Let's begin with the surface our binder covers: a patch of strands and loops, dotted with acidic side chains, with a helix alongside. It belongs to our target, a DUF2846 domain-containing protein from Dysgonomonas.

Here is the target: MKKLLIIGLLVNICTTLSAQDTLSVEENINMLQYPSEGRCMVYITRRSSAAMLISFKIFDGDIFLGKLKANKYFAYECDPGEHVFIARSENTDYVDATLEANKIYVIDAQVKMGIVKAKVKMVPLDKKHKKYEKEKKKFFEFIEKKKGELLVTDDEEETEDEPEDETPNKLVKKFYDKKEKGDKLTMMTSDMYIDV

And here is our starting binder, a nanobody: QVQLQESGGGLVQPGGSLRLSCAASGRAFDSYKMSWFRQAPGKEREFVATAYYYSDKPFYADSVQGRFTVSRDNAKNTVYLQMNSLKPEDTAVYYCAIPKASGGLRTRDYWGQGTQVTVSS

Here is the predicted structure of the unmutated complex.
């Protein structure tokens, strides 16, 4: 298949790109878990192999989603509206999110150097970012490669994994305190859904 | 564990108003969000509105935006739904819901028993 490098022939470029894009879109569609009608899907990935012994605790507001290990991901179905995604390791990181119904969003939990453990930084996939196509490709390659390793948090892990020194409600309060003070916060706006 | 009690439903003429209440008790005292859902006969349950504990910016379904107002009294652990300009298509059983704190990758909620709203002439 010819790449998107059609010199001097716009019709030829469009035709070749259309054929290539059609195949890529169909492959991407087949890899995704879509939300139920009126709901949202949020992929939270940890593509990095760094700090394999360290798990990130992941929350949506006061809801514990599970522990995210290196080379794993969640596919999380939720309601539309405001969400605060929280990741905890040595630090706490927040994503201020607004989700639109029937859309799929992607966040990568990146590993940063910590003093005792790893630190976490959550990075939403943003179609306005200049590296969007590269990051989208990395996302699809990752979930295809990890298809049989979808991390599923179930009921038997739910309560024993909460932070001992801070409850989820306290974490949400800290987020709103930072927002009220005008601190810089990572945003995932409703238009940042993934293009297939 | 968590108990939710809806009230304020009834029969109302088109264009009328109703105010629903939902009181929560048990460990739900400071739940991050409280939501309204509705289920019309023969239809699936649909989202209506959400009030947040730490934010005064509610979220609404498109079908009710501008007609319904949700509010929350944190001191009473109660959420309200003011429904104005009611239409026959708003006829449904209205439920309040609080997400289960350990719900995992699919949201699981505590639900009330519901309150019937009927909009008919």
């Amino acid at each position: 298949m010819k790449k998107l490098l059609i010199i001097g022939l716009l019709v030829n470029i469009c035709t070749t790109l259309s054929a290539q894009d059609t195949l890529s879109v169909e492959e991407n569609i087949n890899m995704l878990q879509y939300p139920s009608e009126g709901r949202c899907m949020v992929y939270i990935t940890r593509r990095s192999s760094a700090a394999m012994l360290i798990s990130f605790k992941i929350f949506d507001g006061d809801i514990f989603l599970g522990k995210l290990k290196a080379n794993k991901y969640f596919a999380y179905e939720c309601d539309p509206g405001e969400h605060v995604f929280i990741a905890r390791s040595e630090n706490t990181d927040y994503v201020d999110a607004t989700l639109e119904a029937n859309k799929i969003y992607v966040i990568d939990a990146q590993v940063k150097m910590g003093i005792v453990k790893a630190k976490v930084k959550m990075v939403p996939l943003d179609k306005k970012h200049k590296k969007y196509e590269k990051e989208k490709k990395k996302f699809f390659e990752f979930i295809e490669k990890k298809k049989g390793e979808l991390l599923v948090t179930d009921d038997e892990e739910e309560t024993e994994d909460e932070p001992e020194d801070e409850t989820p409600n306290k974490l949400v309060k800290k987020f709103y305190d930072k927002k009220e003070k005008g601190d810089k916060l990572t945003m995932m706006t409703s238009d940042m859904y993934i293009d297939v | 564990q968590v108990q939710l009690q809806e009230s304020g439903g009834g029969l109302v003429q088109p264009g009328g108003s109703l105010r629903l209440s939902c009181a929560a008790s048990g460990r739900a005292f400071d739940s991050y969000k409280m939501s309204w859902f509705r289920q019309a006969p023969g239809k699936e349950r649909e989202f209506v509105a959400t009030a947040y504990y730490y934010s005064d910016k509610p979220f609404y379904a498109d079908s009710v935006q501008g007609r319904f107002t949700v509010s929350r009294d944190n001191a009473k652990n109660t959420v309200y739904l003011q429904m104005n300009s009611l239409k026959p298509e708003d006829t449904a059983v209205y439920y309040c819901a609080i997400p289960k704190a350990s719900g995992g990758l699919r949201t699981r909620d505590y639900w009330g028993q519901g309150t019937q709203v009927t909009v008919s002439s």

Every structure and binding effect you'll hear about is computed rather than measured. Residues are numbered sequentially along each chain, without an antibody scheme. Each mutant is made from the best design so far, the template, and compared with it.

## Mutant 1: A101N

First comes A101N, in CDR3, and the predicted verdict is neutral. The binder's Ala101 makes a backbone-to-backbone hydrogen bond with target Phe64, and asparagine keeps it. Such a bond needs no particular side chain, which probably explains the tolerance. The starting design remains our template.

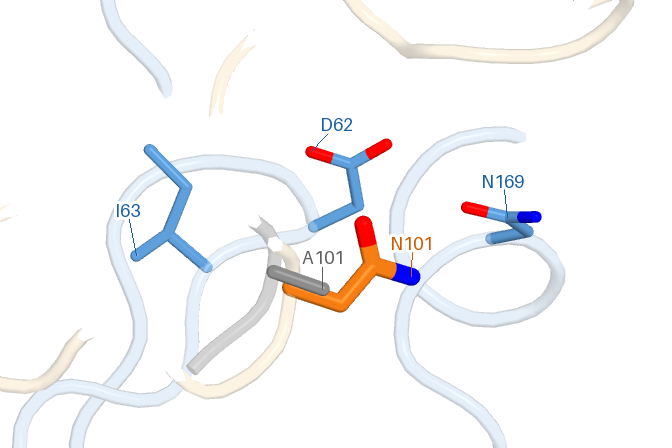
A101N, with the old side chain in gray, the new one in orange, and target Asp62, Ile63 and Asn169 in blue. Each close-up shows one of several predicted models, with close polar atoms joined by dashes; the description keeps to bonds found in a majority of the models.

## Mutant 2: S55G

Here S55G, in CDR2, keeps predicted binding steady. The binder's Ser55 rests against Tyr176 on the target helix, and glycine gives that up. But binder Tyr32 and Asp56 now hydrogen-bond to the same tyrosine, with Asp56 also leaning on it, which may compensate. We keep serine.

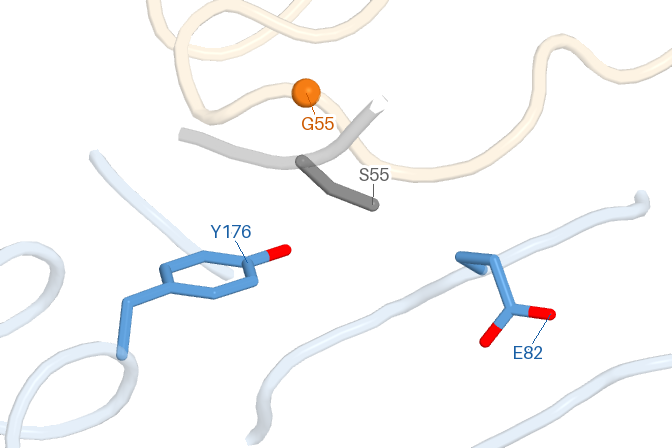
S55G beside target Glu82 and Tyr176.

## Mutant 3: Y54Q

Swapping in Y54Q is expected to leave a weaker binder. In CDR2, Tyr54 lies across the target helix at Val172, Lys173 and Tyr176. Glutamine loses the valine contact, which may contribute, and new framework contacts with target Asp79 and Pro80 don't rescue the mutant.

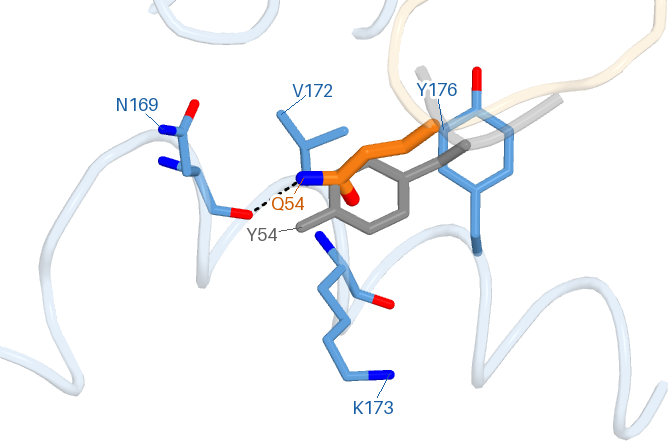
Y54Q with target Asn169, Val172, Lys173 and Tyr176.

## Mutant 4: Y54I

The outcome of Y54I is a large loss of predicted binding. Isoleucine is hydrophobic, but being greasy is apparently not enough to stand in for the ring against the target helix. This mutant can't be placed reliably on the target, so we have no new contacts to explain the loss.

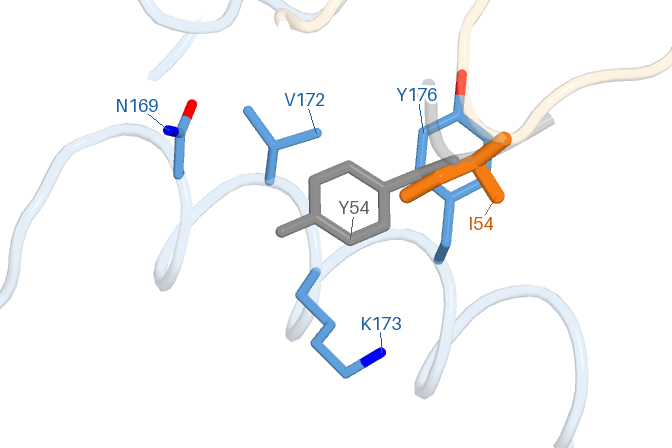
Y54I and target residues Val172, Lys173 and Tyr176.

## Mutant 5: F59I

For F59I, the predicted verdict is a heavy loss. Phe59, in the binder's CDR2, covers the target loop at Pro80 and Gly81. With isoleucine, no dependable binding arrangement emerges. Proline and glycine offer a shallow surface, which plausibly suits a flat ring better than a branched chain.

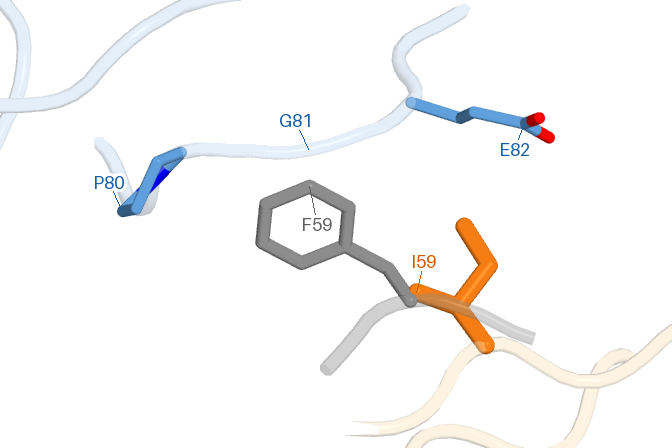
F59I with target Pro80, Gly81 and Glu82.

## Mutant 6: P99F

Here P99F sharply lowers modelled binding. The binder's Pro99, in CDR3, sits against target Ile63. Phenylalanine adds bulk and removes proline's restraint on the backbone. Either could matter, but the mutant's placement is too uncertain to tell us.

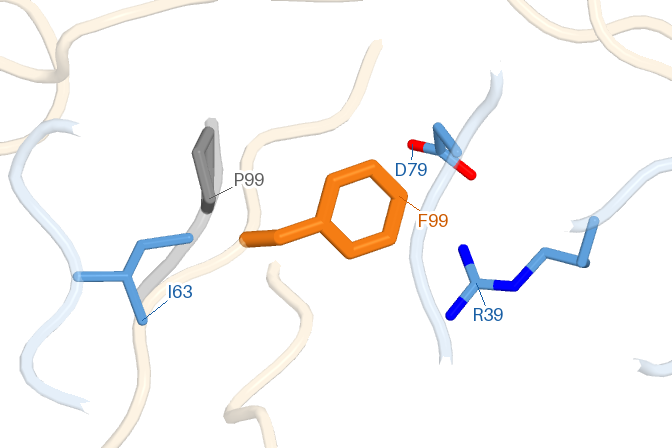
P99F with target Arg39, Ile63 and Asp79.

## Mutant 7: K57A

Swapping in K57A is predicted to leave an equally good binder. Lys57, in CDR2, only grazes target Glu82, and so does alanine. Opposite charges can be neighbors without forming a salt bridge, and this pair seems to contribute little. The template stays as it is.

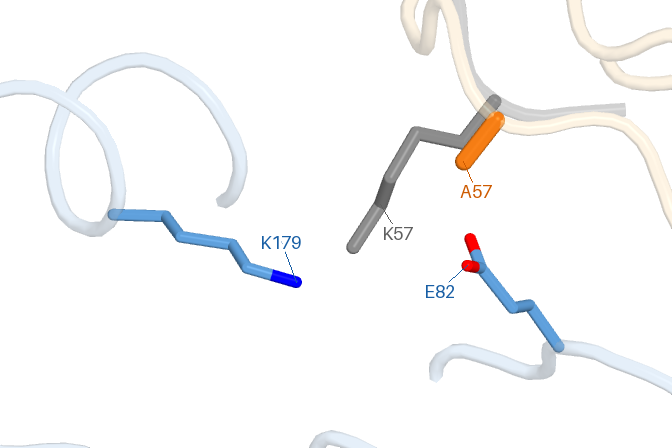
K57A near target Glu82 and Lys179.

## Mutant 8: F59S

The outcome of F59S is a loss of predicted binding. Where the binder's phenylalanine covers target Pro80 and Gly81, the small, polar serine merely brushes the loop. Together with the isoleucine result, this suggests that the position benefits from a broad aromatic face.

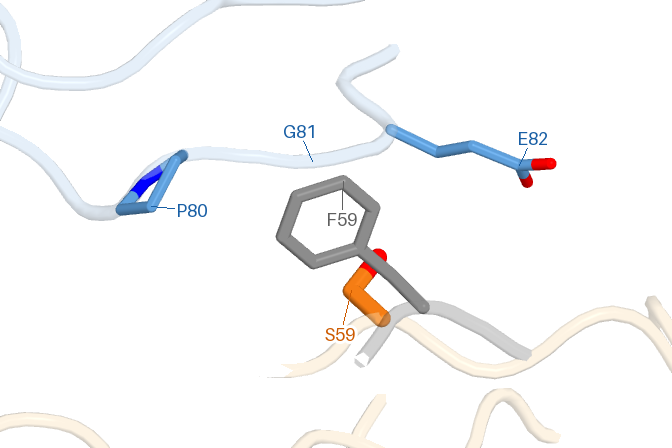
F59S beside target Pro80, Gly81 and Glu82.

## Mutant 9: Y52V

Next is Y52V, in CDR2, and the computed verdict is a loss. The binder's Tyr52 presses against target Glu82 and hydrogen-bonds to its backbone. Valine, presumably too short, does neither. The binder shifts, with its Lys33 taking up a bond to that backbone while its Asp30 loses one to target Asn169.

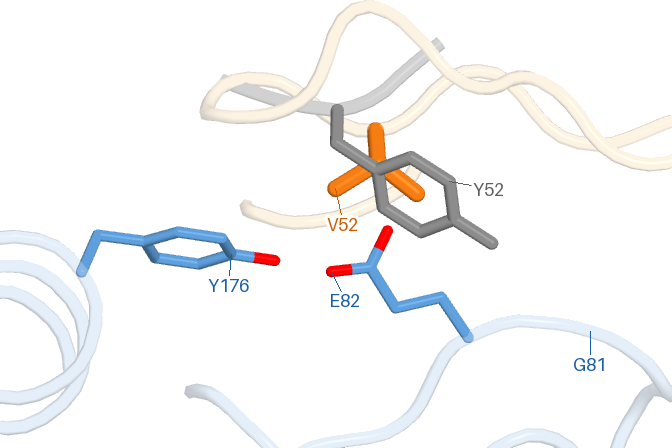
Y52V with target Gly81, Glu82 and Tyr176.

## Mutant 10: T107R

Here T107R, in CDR3, leaves predicted binding about level. Threonine only skims target Tyr76 and Glu77. Arginine reaches target Asp79 to form a salt bridge, but also brings its positive charge close to target Arg39. Attraction and repulsion may cancel, and we don't carry it forward.

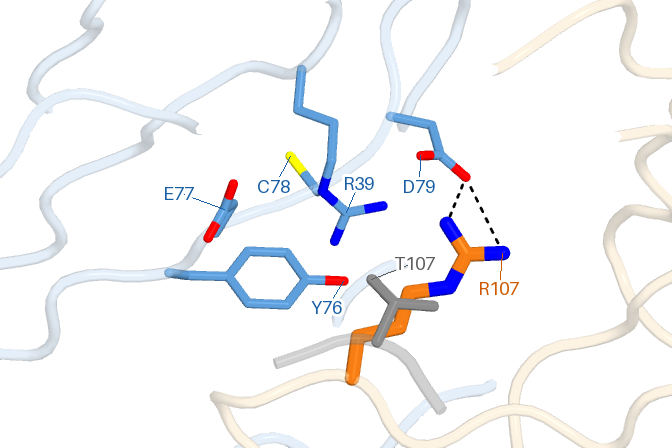
T107R among target Arg39, Tyr76, Glu77 and Asp79.

## Mutant 11: Y32H

Swapping in Y32H, in CDR1, is predicted to give a stronger binder. Histidine keeps tyrosine's backbone hydrogen bond to target Asp62 and its contacts with Val172 and Tyr176, while letting go of Gly61 and Val84.

The binder also shifts. Its Lys33 gains a salt bridge with target Asp60 and a hydrogen bond to His83, and its framework Phe37 meets target Asp79. The smaller ring may let the whole surface seat better. This becomes our template.

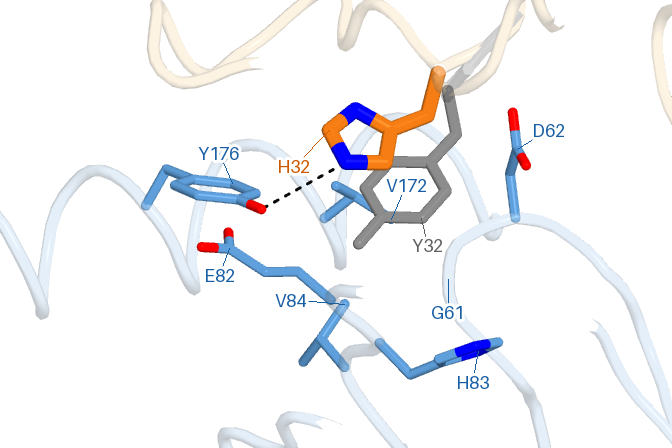
Y32H with target Gly61, Asp62, Val84, Val172 and Tyr176.

## Mutant 12: F59W

The outcome of F59W is a gain in predicted binding. Tryptophan covers target Pro80 and Gly81, as phenylalanine does, and extends to Thr98 on a target strand. That fits our reading of isoleucine and serine: this patch seems to reward a wide, flat ring. Trp59 joins His32 in the template.

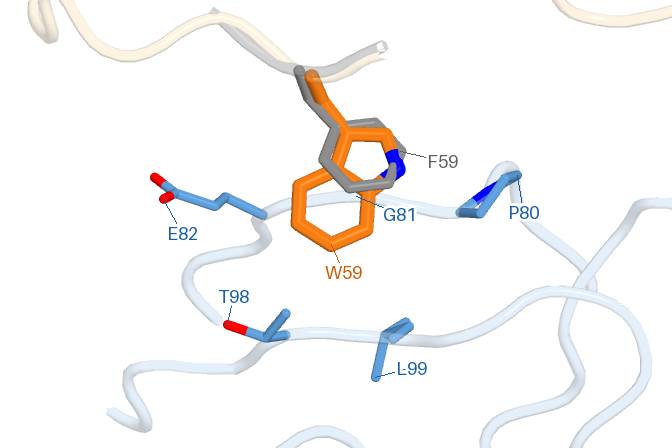
F59W beside target Pro80, Gly81 and Thr98.

## Mutant 13: K100H

For K100H, in CDR3, the predicted verdict is a loss. Both side chains hardly reach target Ile63, so direct contact doesn't explain it. Nearby, though, binder Ala101 loses its backbone bond to target Phe64, and binder Leu105 leaves target Tyr76. The replacement may be altering how the loop lies.

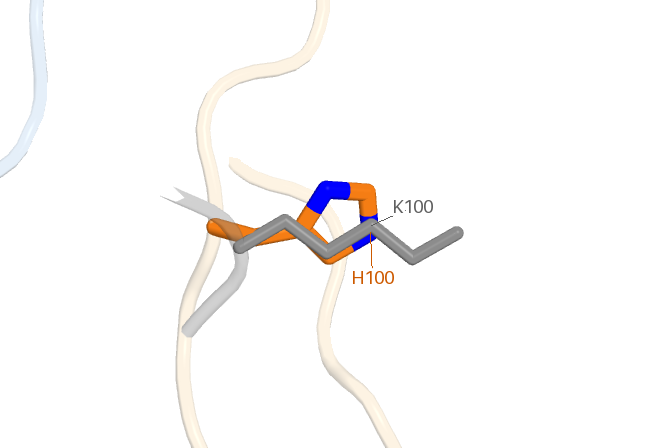
K100H, with no target residue near enough to draw.

## Mutant 14: T107G

Here T107G lowers predicted binding. In this template, Thr107 lightly touches target Ile63, Leu65 and Tyr76, whereas glycine holds no lasting contact. The binder moves: its Ala101 loses the bond to target Phe64, and its Leu105 leaves target Phe74 and Tyr76, although its Gly103 gains a backbone bond to target Thr153. Glycine perhaps makes an already glycine-rich loop too flexible.

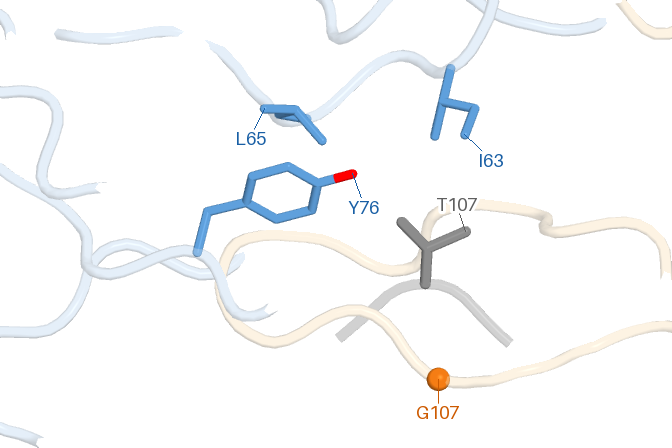
T107G with target Ile63, Leu65 and Tyr76.

## Mutant 15: Y54P

Swapping in Y54P is expected to leave the binder about as good. The template's Tyr54 hydrogen-bonds to target Asn169 and lies against it, Val172, Lys173 and Tyr176. Proline keeps only Tyr176. Its rigidity, or a new hydrogen bond from binder His32 to that target tyrosine, may make up the difference. We keep Tyr54.

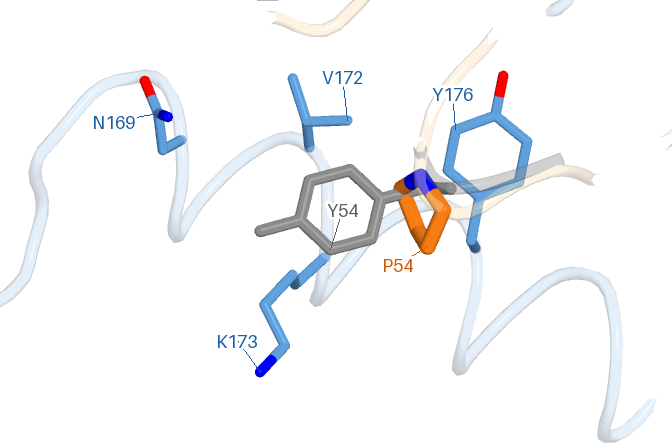
Y54P alongside target Asn169, Val172, Lys173 and Tyr176.

## Mutant 16: Y54S

The outcome of Y54S is a large drop in predicted binding. Of tyrosine's partners on the target helix, serine retains only Tyr176, just as proline does, so those contacts can't explain the gap between them. Perhaps this position needs either a broad ring or a constrained backbone. Serine, glutamine and isoleucine supply neither tyrosine's face nor proline's rigidity.

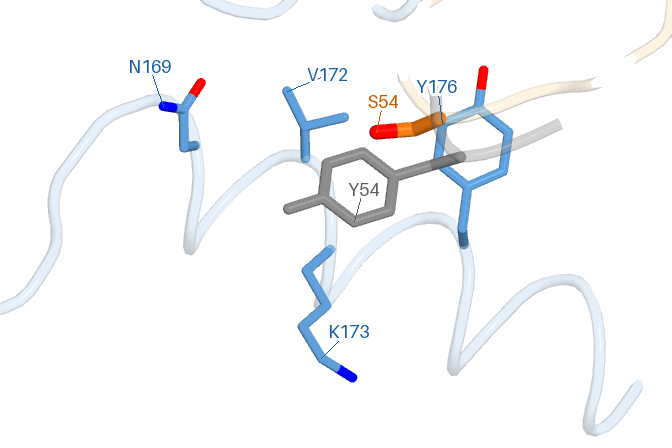
Y54S with target Asn169, Val172, Lys173 and Tyr176.

## Mutant 17: Y52F

With Y52F, the computed verdict is a loss. This replacement removes just the hydroxyl. The hydrogen bond to the backbone of target Glu82 disappears, and the ring now scarcely meets that residue. Binder Phe37, Phe47 and Leu105 lose contacts too. Since valine also falls short, the likely need is a hydrogen-bonding group held at tyrosine's reach.

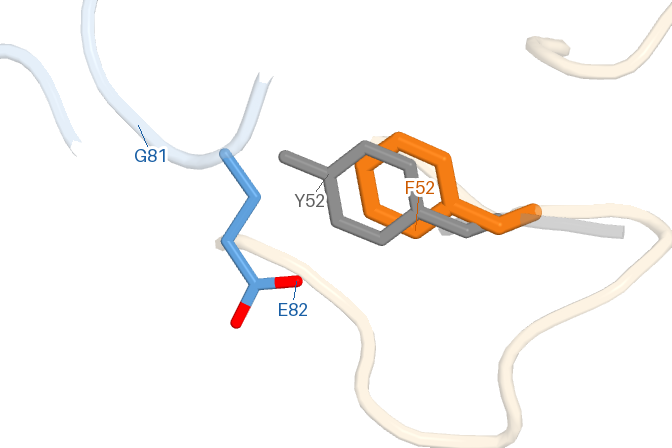
Y52F beside target Gly81 and Glu82.

## Mutant 18: K33Y

Here K33Y, in CDR1, raises predicted binding. In this template, Lys33 hydrogen-bonds to target His83. Tyrosine instead bonds to target Asp60 and the backbone of Val84, and lies against Asp60, Gly61 and Ile63. A ring with a polar tip seems well matched to this partly polar, partly greasy site.

The binder shifts as well. Among other changes, its CDR3 trades the backbone bond with target Phe64 for one between its Gly104 and target Leu65, and its His32 gains a hydrogen bond to target Tyr176. We keep this replacement.

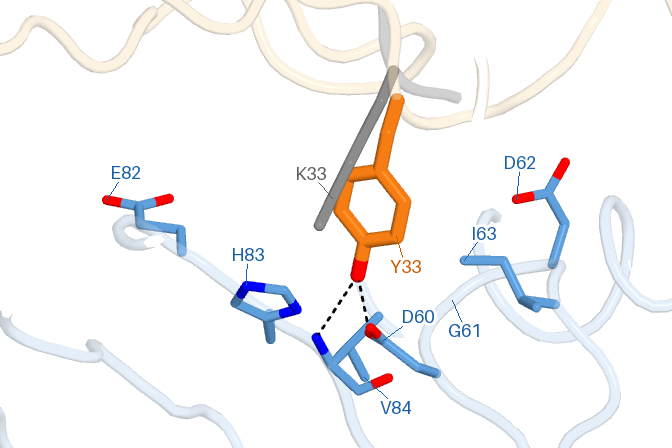
K33Y among target Asp60, Gly61, Ile63, His83 and Val84.

## What the target wants

Our best design carries Y32H+K33Y+F59W, and it is predicted to bind far better than the starting nanobody, with a confidently modelled interface.

Here is its sequence: QVQLQESGGGLVQPGGSLRLSCAASGRAFDSHYMSWFRQAPGKEREFVATAYYYSDKPWYADSVQGRFTVSRDNAKNTVYLQMNSLKPEDTAVYYCAIPKASGGLRTRDYWGQGTQVTVSS

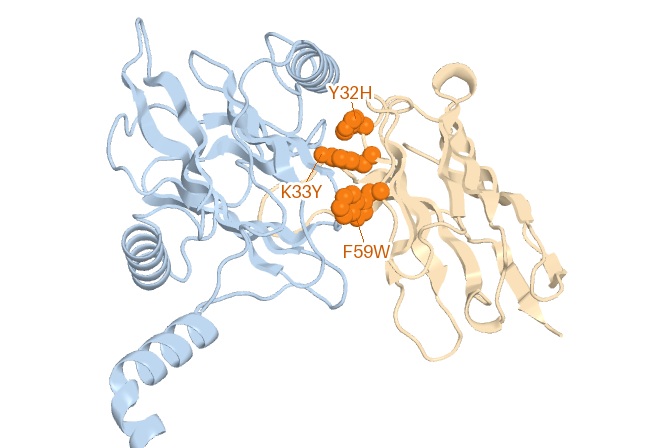
The whole final complex, with the target in pale blue, the binder in pale orange, and the side chains of Y32H+K33Y+F59W as orange spheres.

So what do the predictions favor? Mostly, rings in CDR1 and CDR2, each fitted to its site. They favor a compact histidine at binder position 32, against the target helix, and a tyrosine at 33 that both packs and hydrogen-bonds around target Asp60 and Val84. Binder position 52 does best with tyrosine, its hydroxyl reaching the backbone of target Glu82. At binder position 54, tyrosine spans the helix, and proline is the only substitute tried that holds level. At 59, they prefer tryptophan, which ends up over target Gly81 and Thr98, while framework Phe37 and Phe47 rest on the adjoining loop.

In CDR3, the predictions favor keeping Pro99, Lys100 and Thr107, since even residues with little direct contact may help position the loop. They give no reward for a salt bridge that brings a like charge with it. And they advise against a bulky ring at binder position 99, glycine at 107, or trading the CDR2 aromatics for branched aliphatic or small polar side chains.